Substitutions in a nanobody against a Piromyces HMG box domain

This site posed a problem of mixed chemistry. Greasy leucine, phenylalanine and valine side chains shared a helical surface with positively charged arginines, next to a loop rich in polar groups. Covering such a surface means pushing water away from both kinds of residue, and polar groups that lose water generally need new partners.

The target was an HMG box domain-containing protein from Piromyces sp., possibly just one domain of it, and the binder was a 122-residue nanobody. Every structure here was computed, and every statement about binding was inferred from those models without any measurement.

Target sequence: MSSFQKRRRTPKHPSQPKHPSSAFLFYLREVRSGYVAQHPTKSLGFISKLISKAWKELSDEEKAIYVKKSEEDKIRYNNEKKIWEEEMAKKKNNSNC

Starting nanobody: QVQLVESGGGLVQAGGSLRLSCAASGSSSGIFAIGWYRQAPGKQRELVAVIDDFYRPEYADSVEGRSTISSDNAKNTVYLQLSSLKPEDTAVYYCNAEYLSDRYGFIGDDYWGQGTQVTVSS

This is the structural model for those sequences.
């Protein structure tokens, strides 16, 4: 998922909604600063692989908060996508292009 | 595959400022995070700053308070603004793009640019 395509601008035009984040991505966001501090010479990909290993070792109970965040984000995405698709359909009809 | 091009490096006096750019092209839509790294002569490459999928910046202690990482999604470009530059900031600066290749959260490949030289004279 590309962070360069996100809806930070409030616009004259609607932007495509940001894709939902997985539970792992919510975990990664919470712990990455600690991993970076301990491994300042390692690439982002290397750091994320370390975090992935730690994620796989978490219990279902430890994962639960991140699973919940991911489920809430899917709901956010679905709602925003519905609005965005309606706006795109309206523009297509109006522009006849 | 993604291509990264750094620019904005050069020679600057101590106390000055530079803005580095990391422009992403090719298959850039899969990029999850962009980090700036630097490598001074005789040292290992080290992280300077990172911005991720929600533009949540993180900074190395050595540049905290003197740097800002930001993104311009319209240009697929990440910027590193460095201010109050010191001779010890002299290094080749690289950007690193982390590519998300697995929708179940597995982080795939990362890609490096060729680097841009920053030289800070006293």
């Amino acid at each position: 998922m590309s962070s360069f395509q996100k809806r930070r601008r409030t616009p004259k035009h609607p932007s495509q909604p940001k894709h939902p984040s997985s539970a792992f991505l919510f975990y990664l966001r919470e712990v990455r600063s600690g991993y970076v501090a301990q491994h300042p010479t390692k690439s982002l990909g290397f750091i994320s692989k370390l975090i992935s290993k730690a994620w796989k070792e978490l219990s279902d109970e430890e994962k639960a908060i991140y699973v919940k965040k991911s489920e809430e984000d899917k709901i956010r995405y679905n709602n925003e996508k519905k609005i965005w698709e309606e706006e795109m359909a309206k523009k297509k009809n109006n522009s006849n292009c | 595959q993604v291509q990264l091009v750094e620019s904005g490096g050069g020679l600057v006096q101590a106390g000055g400022s530079l803005r580095l750019s990391c422009a992403a092209s090719g298959s850039s839509s899969g990029i999850f995070a962009i980090g700036w790294y630097r490598q001074a002569p005789g040292k290992q490459r080290e992280l300077v700053a990172v911005i991720d999928d929600f533009y949540r910046p993180e900074y190395a202690d050595s540049v905290e308070g003197r740097s800002t990482i930001s993104s311009d999604n319209a240009k697929n470009t990440v910027y590193l603004q460095l201010s109050s530059l010191k001779p010890e900031d002299t290094a080749v600066y690289y950007c690193n793009a982390e590519y998300l290749s697995d929708r179940y959260g597995f982080i795939g490949d990362d890609y490096w640019g060729q680097g841009t030289q920053v030289t800070v004279s006293s």

Numbering runs sequentially along each chain, with no antibody scheme. In the starting model, the binder's CDR1 met target Phe4, Leu25 and Leu28, while CDR2 faced target Arg29 and Arg32. Framework and CDR3 residues gripped the target from Pro40 to Gly45. A script chose the substitutions, all in the binder, and each candidate was built on the running best and compared with it.

I34T, in CDR1, was predicted to strengthen binding. Ile34 had packed against target Phe4, whereas the smaller, more polar threonine only grazed target Leu44, and the pose shifted. The gain may have come from that repositioning, since the threonine itself made so little contact. This candidate became the running best.

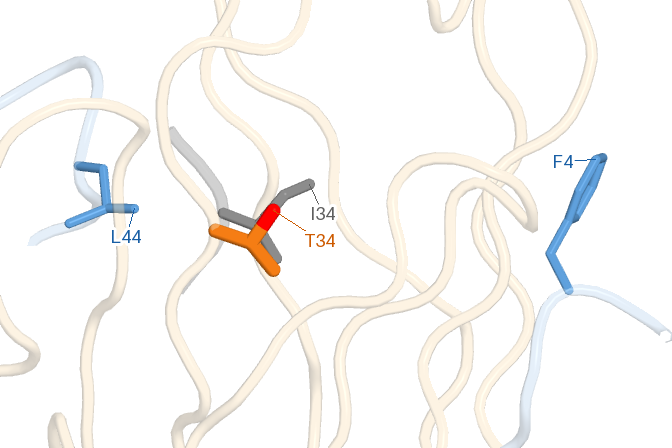
I34T with target Phe4 and Leu44; in the close-ups, the old side chain is gray, the new one orange and target residues blue. Only one of the repeated predictions is pictured each time, with dashes for its possible hydrogen bonds; a bond that most other predictions lack is treated as absent in the text.

V50G+D52E+N96A+G108D was predicted to bind far worse, and the model could not place it reliably. In CDR2, Val50 had rested on target Leu44 and Asp52 had formed a salt bridge with target Arg32. In CDR3, Asn96 had hydrogen-bonded to the Leu44 backbone and Gly108 had brushed target Lys49. Stripping the side chains that held Leu44 was one plausible cause, but the effects could not be separated.

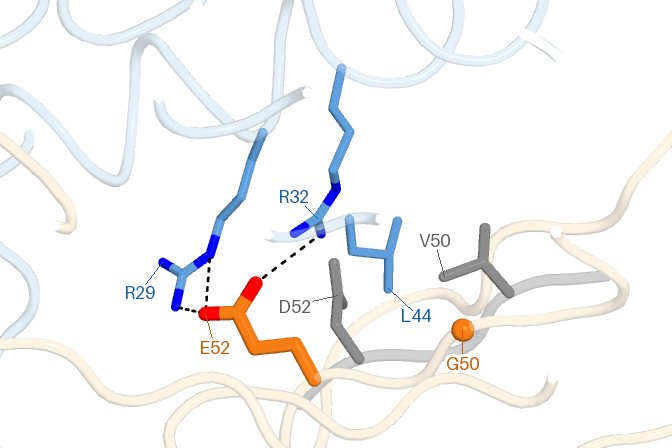
D52E and V50G with target Arg29, Arg32 and Leu44.

F54R+R56D+E98L+F106I came out ahead in the prediction and became the running best. In CDR2, Phe54 had lain against target Lys18 and Arg29. Arg54 still packed on Arg29 and added a hydrogen bond to target Ser21 and a salt bridge to target Asp73, despite the like charges of target Arg29 and Arg76 nearby. Asp56 grazed target Arg32, where Arg56 had had no steady contact.

In CDR3, Leu98 kept the packing on target Leu44 but gave up the glutamate's contacts with target Gly45 and Ser48. Position 106 had no steady partner before or after. Elsewhere, binder Asp53 gained a salt bridge to target Arg29. A greasier cover for Leu44 and a better arrangement of charges may both have helped, though no single substitution could be credited.

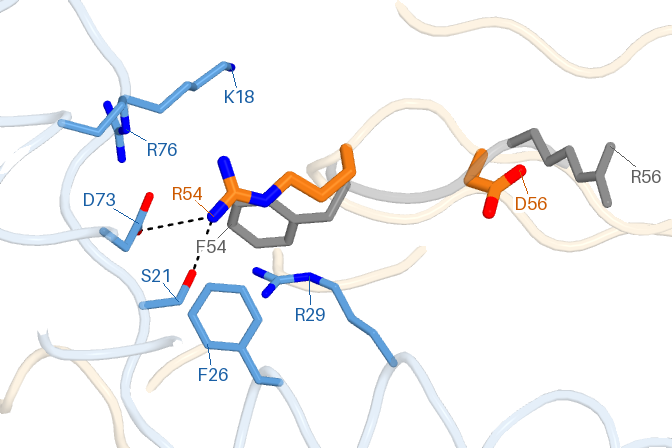
F54R and R56D with target Lys18, Ser21, Phe26, Arg29, Asp73 and Arg76.

Predicted affinity was much lower for F32Y+Y104L+G105T+D110Y, which had no dependable pose. Phe32 in CDR1 had covered target Leu25, Leu28 and Arg29. In CDR3, Tyr104 had packed on target His19, the Gly105 backbone had bonded to target Ser22, and Asp110 had bonded to target Ser43 and the Gly45 backbone. With so many contacts disturbed, the cause remained open.

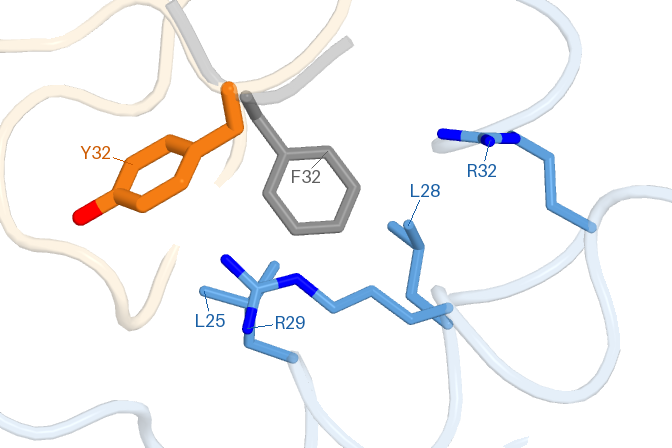
F32Y with target Leu25, Leu28, Arg29 and Arg32.

D56E left predicted affinity about the same, and the running best stayed. Both acids only skimmed target Arg32, so the extra methylene apparently reached nothing useful.

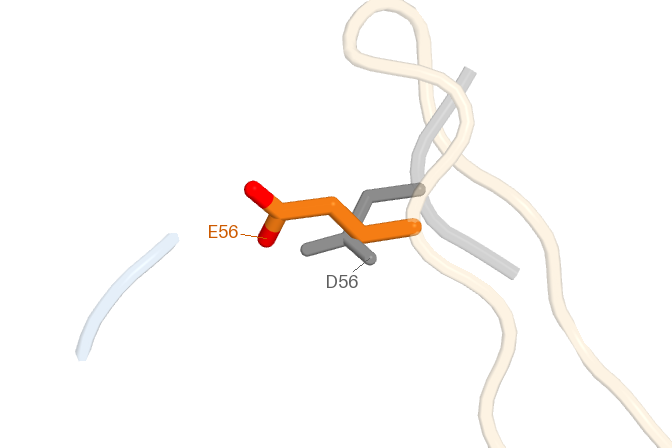
D56E, with no target residue near enough to draw.

V50F+R54W+E58N+D110S was predicted to weaken binding. Phe50 lay on target Arg32 and Val36 instead of Leu44. Trp54 packed on target Phe26 and Arg29 but gave up the arginine's bonds to Ser21 and Asp73. Asn58, in CDR2, lost the salt bridge to target Arg32 and hardly met Ser33, while Ser110 kept the aspartate's hydrogen bonds without its packing on target Gly45. The new aromatic contacts seemed not to repay the combined losses.

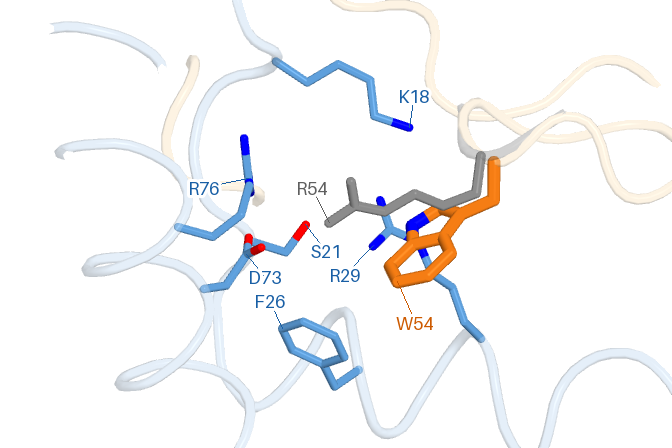
R54W with target Lys18, Ser21, Phe26, Arg29, Asp73 and Arg76.

F32D+G35Y+D52G+G105H fell far behind in the prediction, with no trustworthy pose. It put a charge where Phe32 had covered the target's leucines and removed the acid paired with target Arg32. It also replaced two glycines, near target Leu44 and Ser22, with bulky rings. Any of these could have been costly.

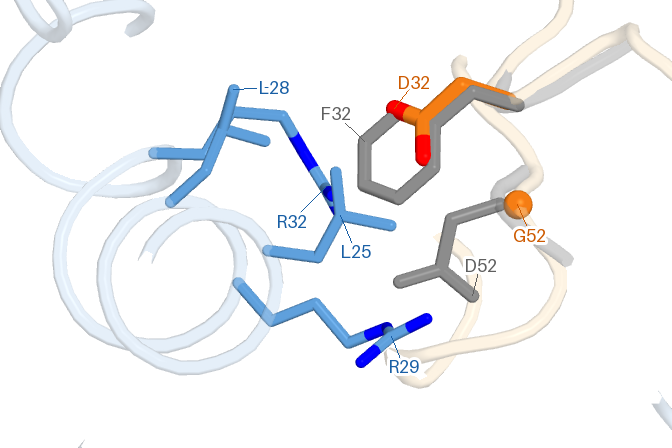
F32D and D52G, with the variant laid onto the earlier design's pose beside target Leu25, Leu28, Arg29 and Arg32.

F32S+T34A+L98I+D110E was predicted to bind more weakly. Ser32 merely brushed target Leu28 and Arg32, leaving the phenylalanine's packing unreplaced. Ala34 still grazed target Leu44, Ile98 packed on Leu44 and Gly45, and Glu110 kept the aspartate's contacts. Binder Glu58 also lost its salt bridge to target Arg32. The small polar residue at position 32 was a reasonable suspect, but it was not isolated.

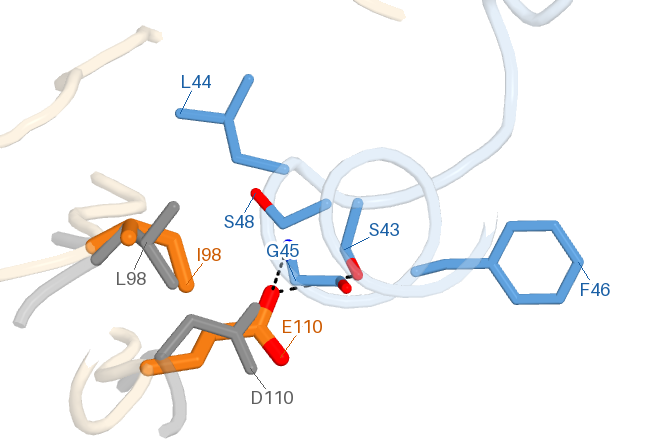
D110E and L98I with target Ser43, Leu44, Gly45, Phe46 and Ser48.

G35N, in CDR1, was predicted to weaken binding greatly. Asparagine touched target Leu44 as lightly as glycine had, but the pose shifted. Binder Tyr37 lost its hold on target Lys42, and binder Leu47 lost its backbone hydrogen bond to target Pro40. There was probably too little room for a side chain here without unseating the framework from the target's loop.

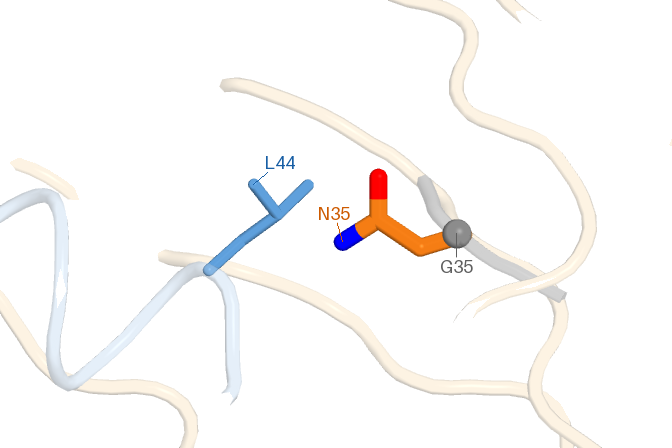
G35N beside target Leu44, with the old binder laid onto the new pose.

With L100D, in CDR3, predicted affinity was far lower. Leu100 had packed against target Leu25, whereas the aspartate found no steady partner, and binder Ile107 lost Leu25 too. Binder Asp52 gained a salt bridge to target Arg29, which did not compensate. A carboxylate is costly to strip of water and was likely a poor neighbour for this hydrophobic patch.

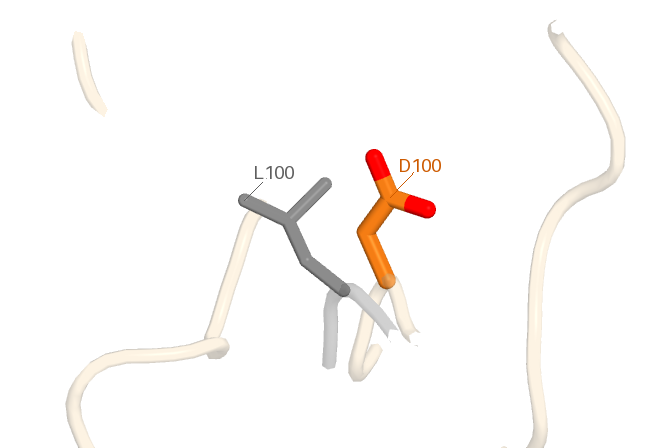
L100D, with the old binder laid onto the new pose and no target residue close enough to draw.

D56F made no real difference to predicted binding and was not kept. The ring skimmed target Arg32 just as the acid had. Since aspartate, glutamate and phenylalanine fared alike, this side chain probably contributed little.

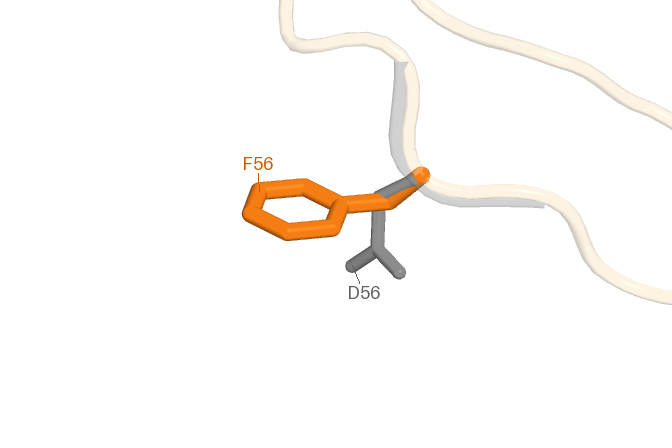
D56F, with the old binder laid onto the new pose and no target residue within drawing distance.

E58T was predicted to bind more tightly and became the running best. Glu58 had formed a salt bridge with target Arg32 and packed on Ser33. Threonine exchanged the bridge for a hydrogen bond, kept Ser33 and added packing on target Val36. Its hydroxyl and methyl group plausibly suited a spot where polar and greasy surfaces met, especially as binder Asp52 already supplied Arg32 with a countercharge.

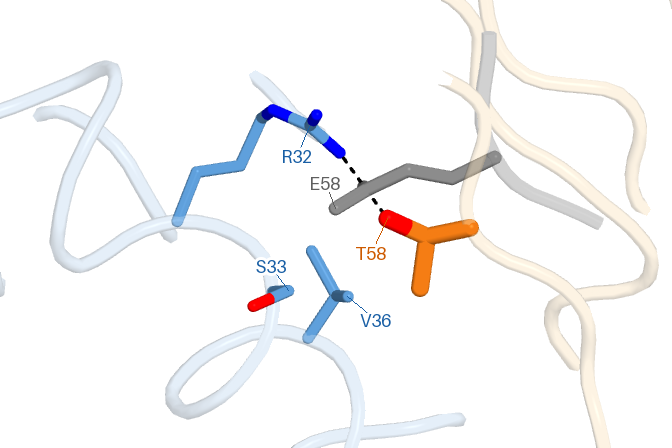
E58T with target Arg32, Ser33 and Val36.

S28T, in CDR1, came out behind in the prediction. Neither residue touched the target steadily, so direct contacts did not explain the result. Elsewhere, binder Thr58, Gly105 and Ile107 lost their contacts with target Val36, Ser22 and Leu25, respectively, hinting at an indirect effect.

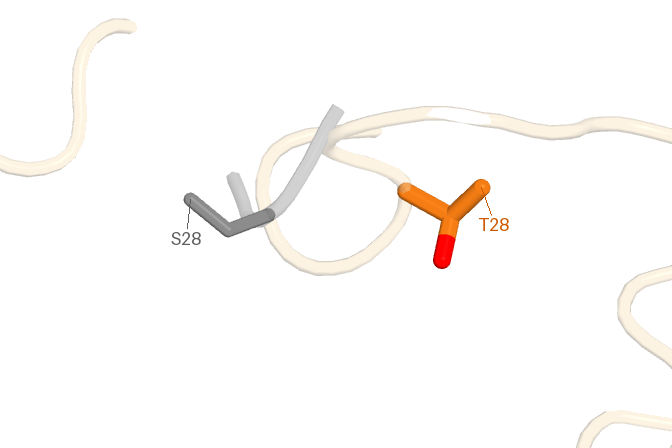
S28T, with the old binder laid onto the new pose and no target residue near enough to show.

F32E+A33F+N96F+L98T was predicted to bind much more weakly, and no reliable pose emerged. It placed an acid where Phe32 had met the target's leucines. It also rebuilt the surroundings of target Leu44, which Ala33 had grazed, Asn96 had hydrogen-bonded to and Leu98 had packed against. Crowding and lost hydrophobic contact were both possible causes.

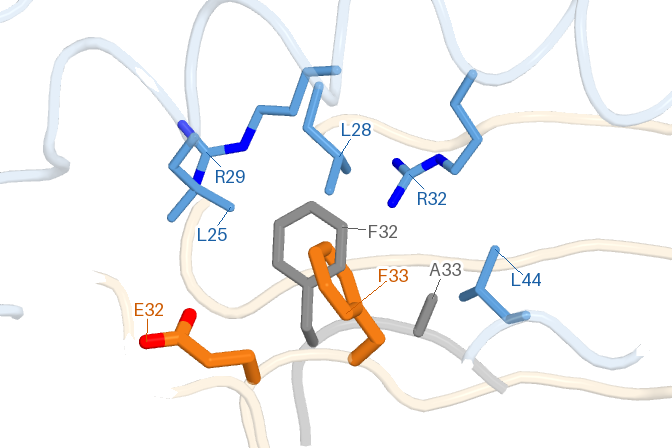
F32E and A33F with target Leu25, Leu28, Arg29, Arg32 and Leu44.

D52Q sharply lowered predicted affinity. Glutamine still packed on target Arg32 and hydrogen-bonded to it and to the Arg29 backbone, but the salt bridge was gone. Binder Asp56 and Thr58 also lost their hydrogen bonds to Arg32. A short, charged side chain seemed to organize this cluster in a way the longer, neutral amide could not.

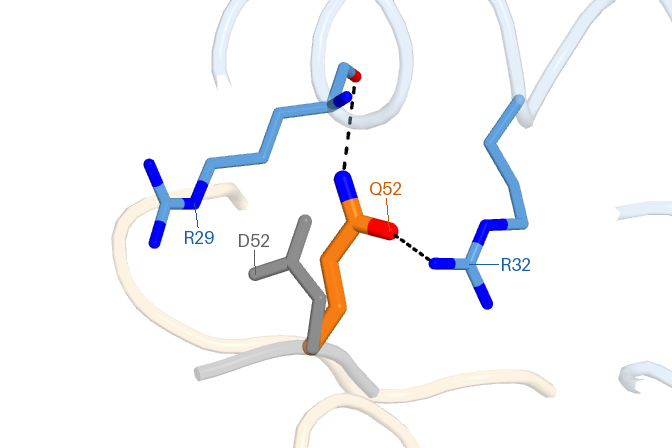
D52Q with target Arg29 and Arg32.

D110Y on its own was predicted to bind far worse. Asp110 had hydrogen-bonded to target Ser43 and the Gly45 backbone and packed on Gly45, while tyrosine made no steady contact. These target residues lay at the start of a helix, where exposed backbone NH groups welcome a compact acceptor. The ring probably could not put its oxygen there, although serine and glutamate had both kept the bonds.

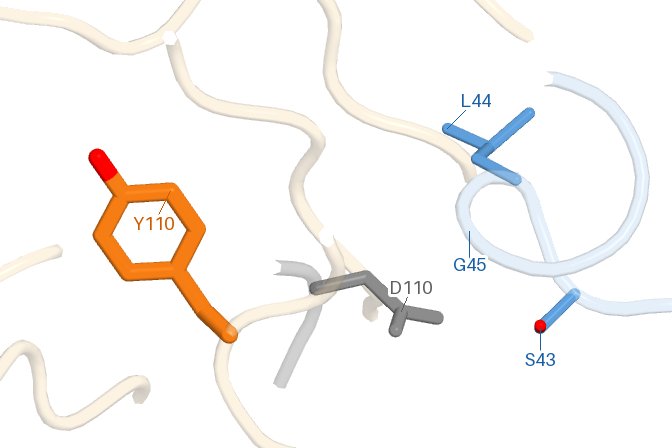
D110Y with target Ser43, Leu44 and Gly45.

F32V+Y99V+R103P+G105S was roughly level in predicted binding and was not carried forward. Val32 retained only target Leu25 from the phenylalanine's contacts. In CDR3, position 99 stayed clear of the target, Pro103 newly grazed target Ser22, and Ser105 brushed target Phe24 in place of the glycine's bond to Ser22. Binder Leu100 and Ile107 lost Leu25, but binder Ile106 gained packing on Phe24 and a backbone bond to target Ser52. That rearrangement may have offset the losses.

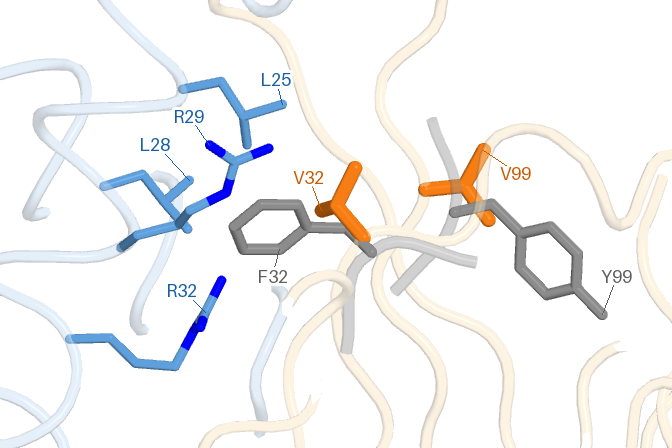
F32V and Y99V with target Leu25, Leu28, Arg29 and Arg32.

For V50L+L98F+G105S+D110E, predicted affinity was much lower. Leu50 added target Val36 to its contacts with Arg32 and Leu44, and Phe98 spread from Leu44 onto target Gly45 and Ser48. Ser105 bonded to target Ser22 and packed on Leu25, while Glu110 preserved the aspartate's contacts. However, binder Asp56 and Thr58 lost their bonds to target Arg32, and binder Leu47 lost its packing on Pro40. The added bulk may have displaced these neighbours.

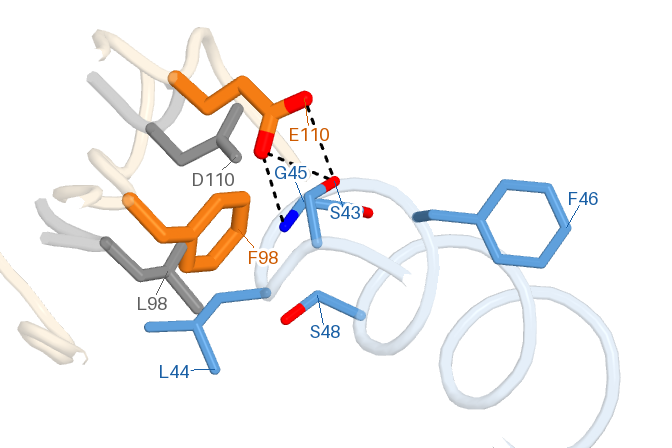
D110E and L98F with target Ser43, Leu44, Gly45, Phe46 and Ser48.

F32W was predicted to weaken binding. Tryptophan kept target Leu25, Leu28 and Arg29 and also reached Arg32. Meanwhile, binder Leu100, Gly105 and Thr58 lost their contacts with target Leu25, Ser22 and Val36, respectively. The larger ring probably gained its extra contact at the expense of the surrounding fit.

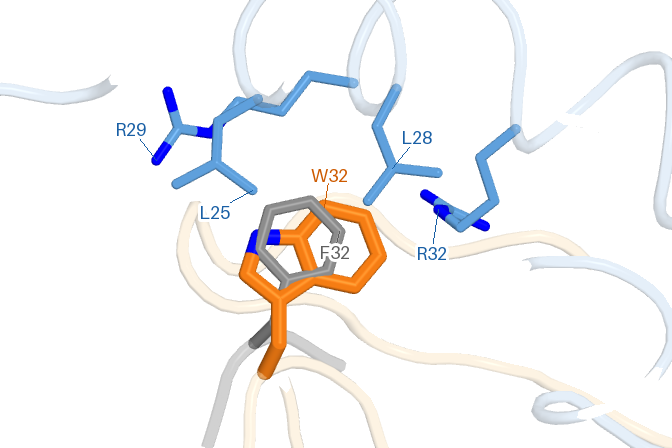
F32W with target Leu25, Leu28, Arg29 and Arg32.

The best design overall carried I34T+F54R+R56D+E58T+E98L+F106I. It was predicted to bind far better than the starting nanobody, and its interface was modelled with confidence.

Final nanobody: QVQLVESGGGLVQAGGSLRLSCAASGSSSGIFATGWYRQAPGKQRELVAVIDDRYDPTYADSVEGRSTISSDNAKNTVYLQLSSLKPEDTAVYYCNALYLSDRYGIIGDDYWGQGTQVTVSS

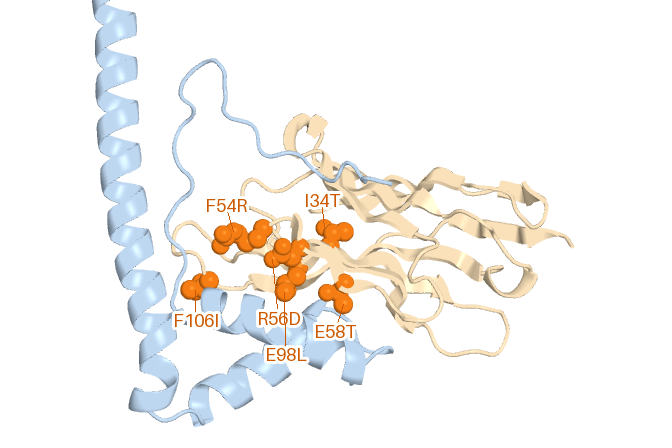
The whole final complex, with the target pale blue, the binder pale orange and side chains that differ from the start as orange spheres.

The predictions favored hydrophobic cover of moderate size for target Phe24, Leu25 and Leu28, supplied by binder Phe32, Leu100 and Ile107. Valine at position 32 was tolerated only alongside other substitutions. Target Arg32 was best served by the short acid Asp52, together with Thr58, which also reached target Val36. Binder Asp53 paired with target Arg29, while the side chain at position 56 mattered little among those compared.

Around target Leu44, the favored design had Val50 and Leu98 for packing, Asn96 for a backbone hydrogen bond and Gly35 to leave room, with Thr34 preferred over isoleucine. Binder Asp110 supplied a compact acceptor for target Ser43 and Gly45. Framework Tyr37, Gln44, Leu47 and Trp112 also held the target's loop, though they were never varied. The predictions argued against an acid beside target Leu25, a neutral amide at binder position 52, a side chain at 35 and large rings such as tryptophan at 32 or tyrosine at 110.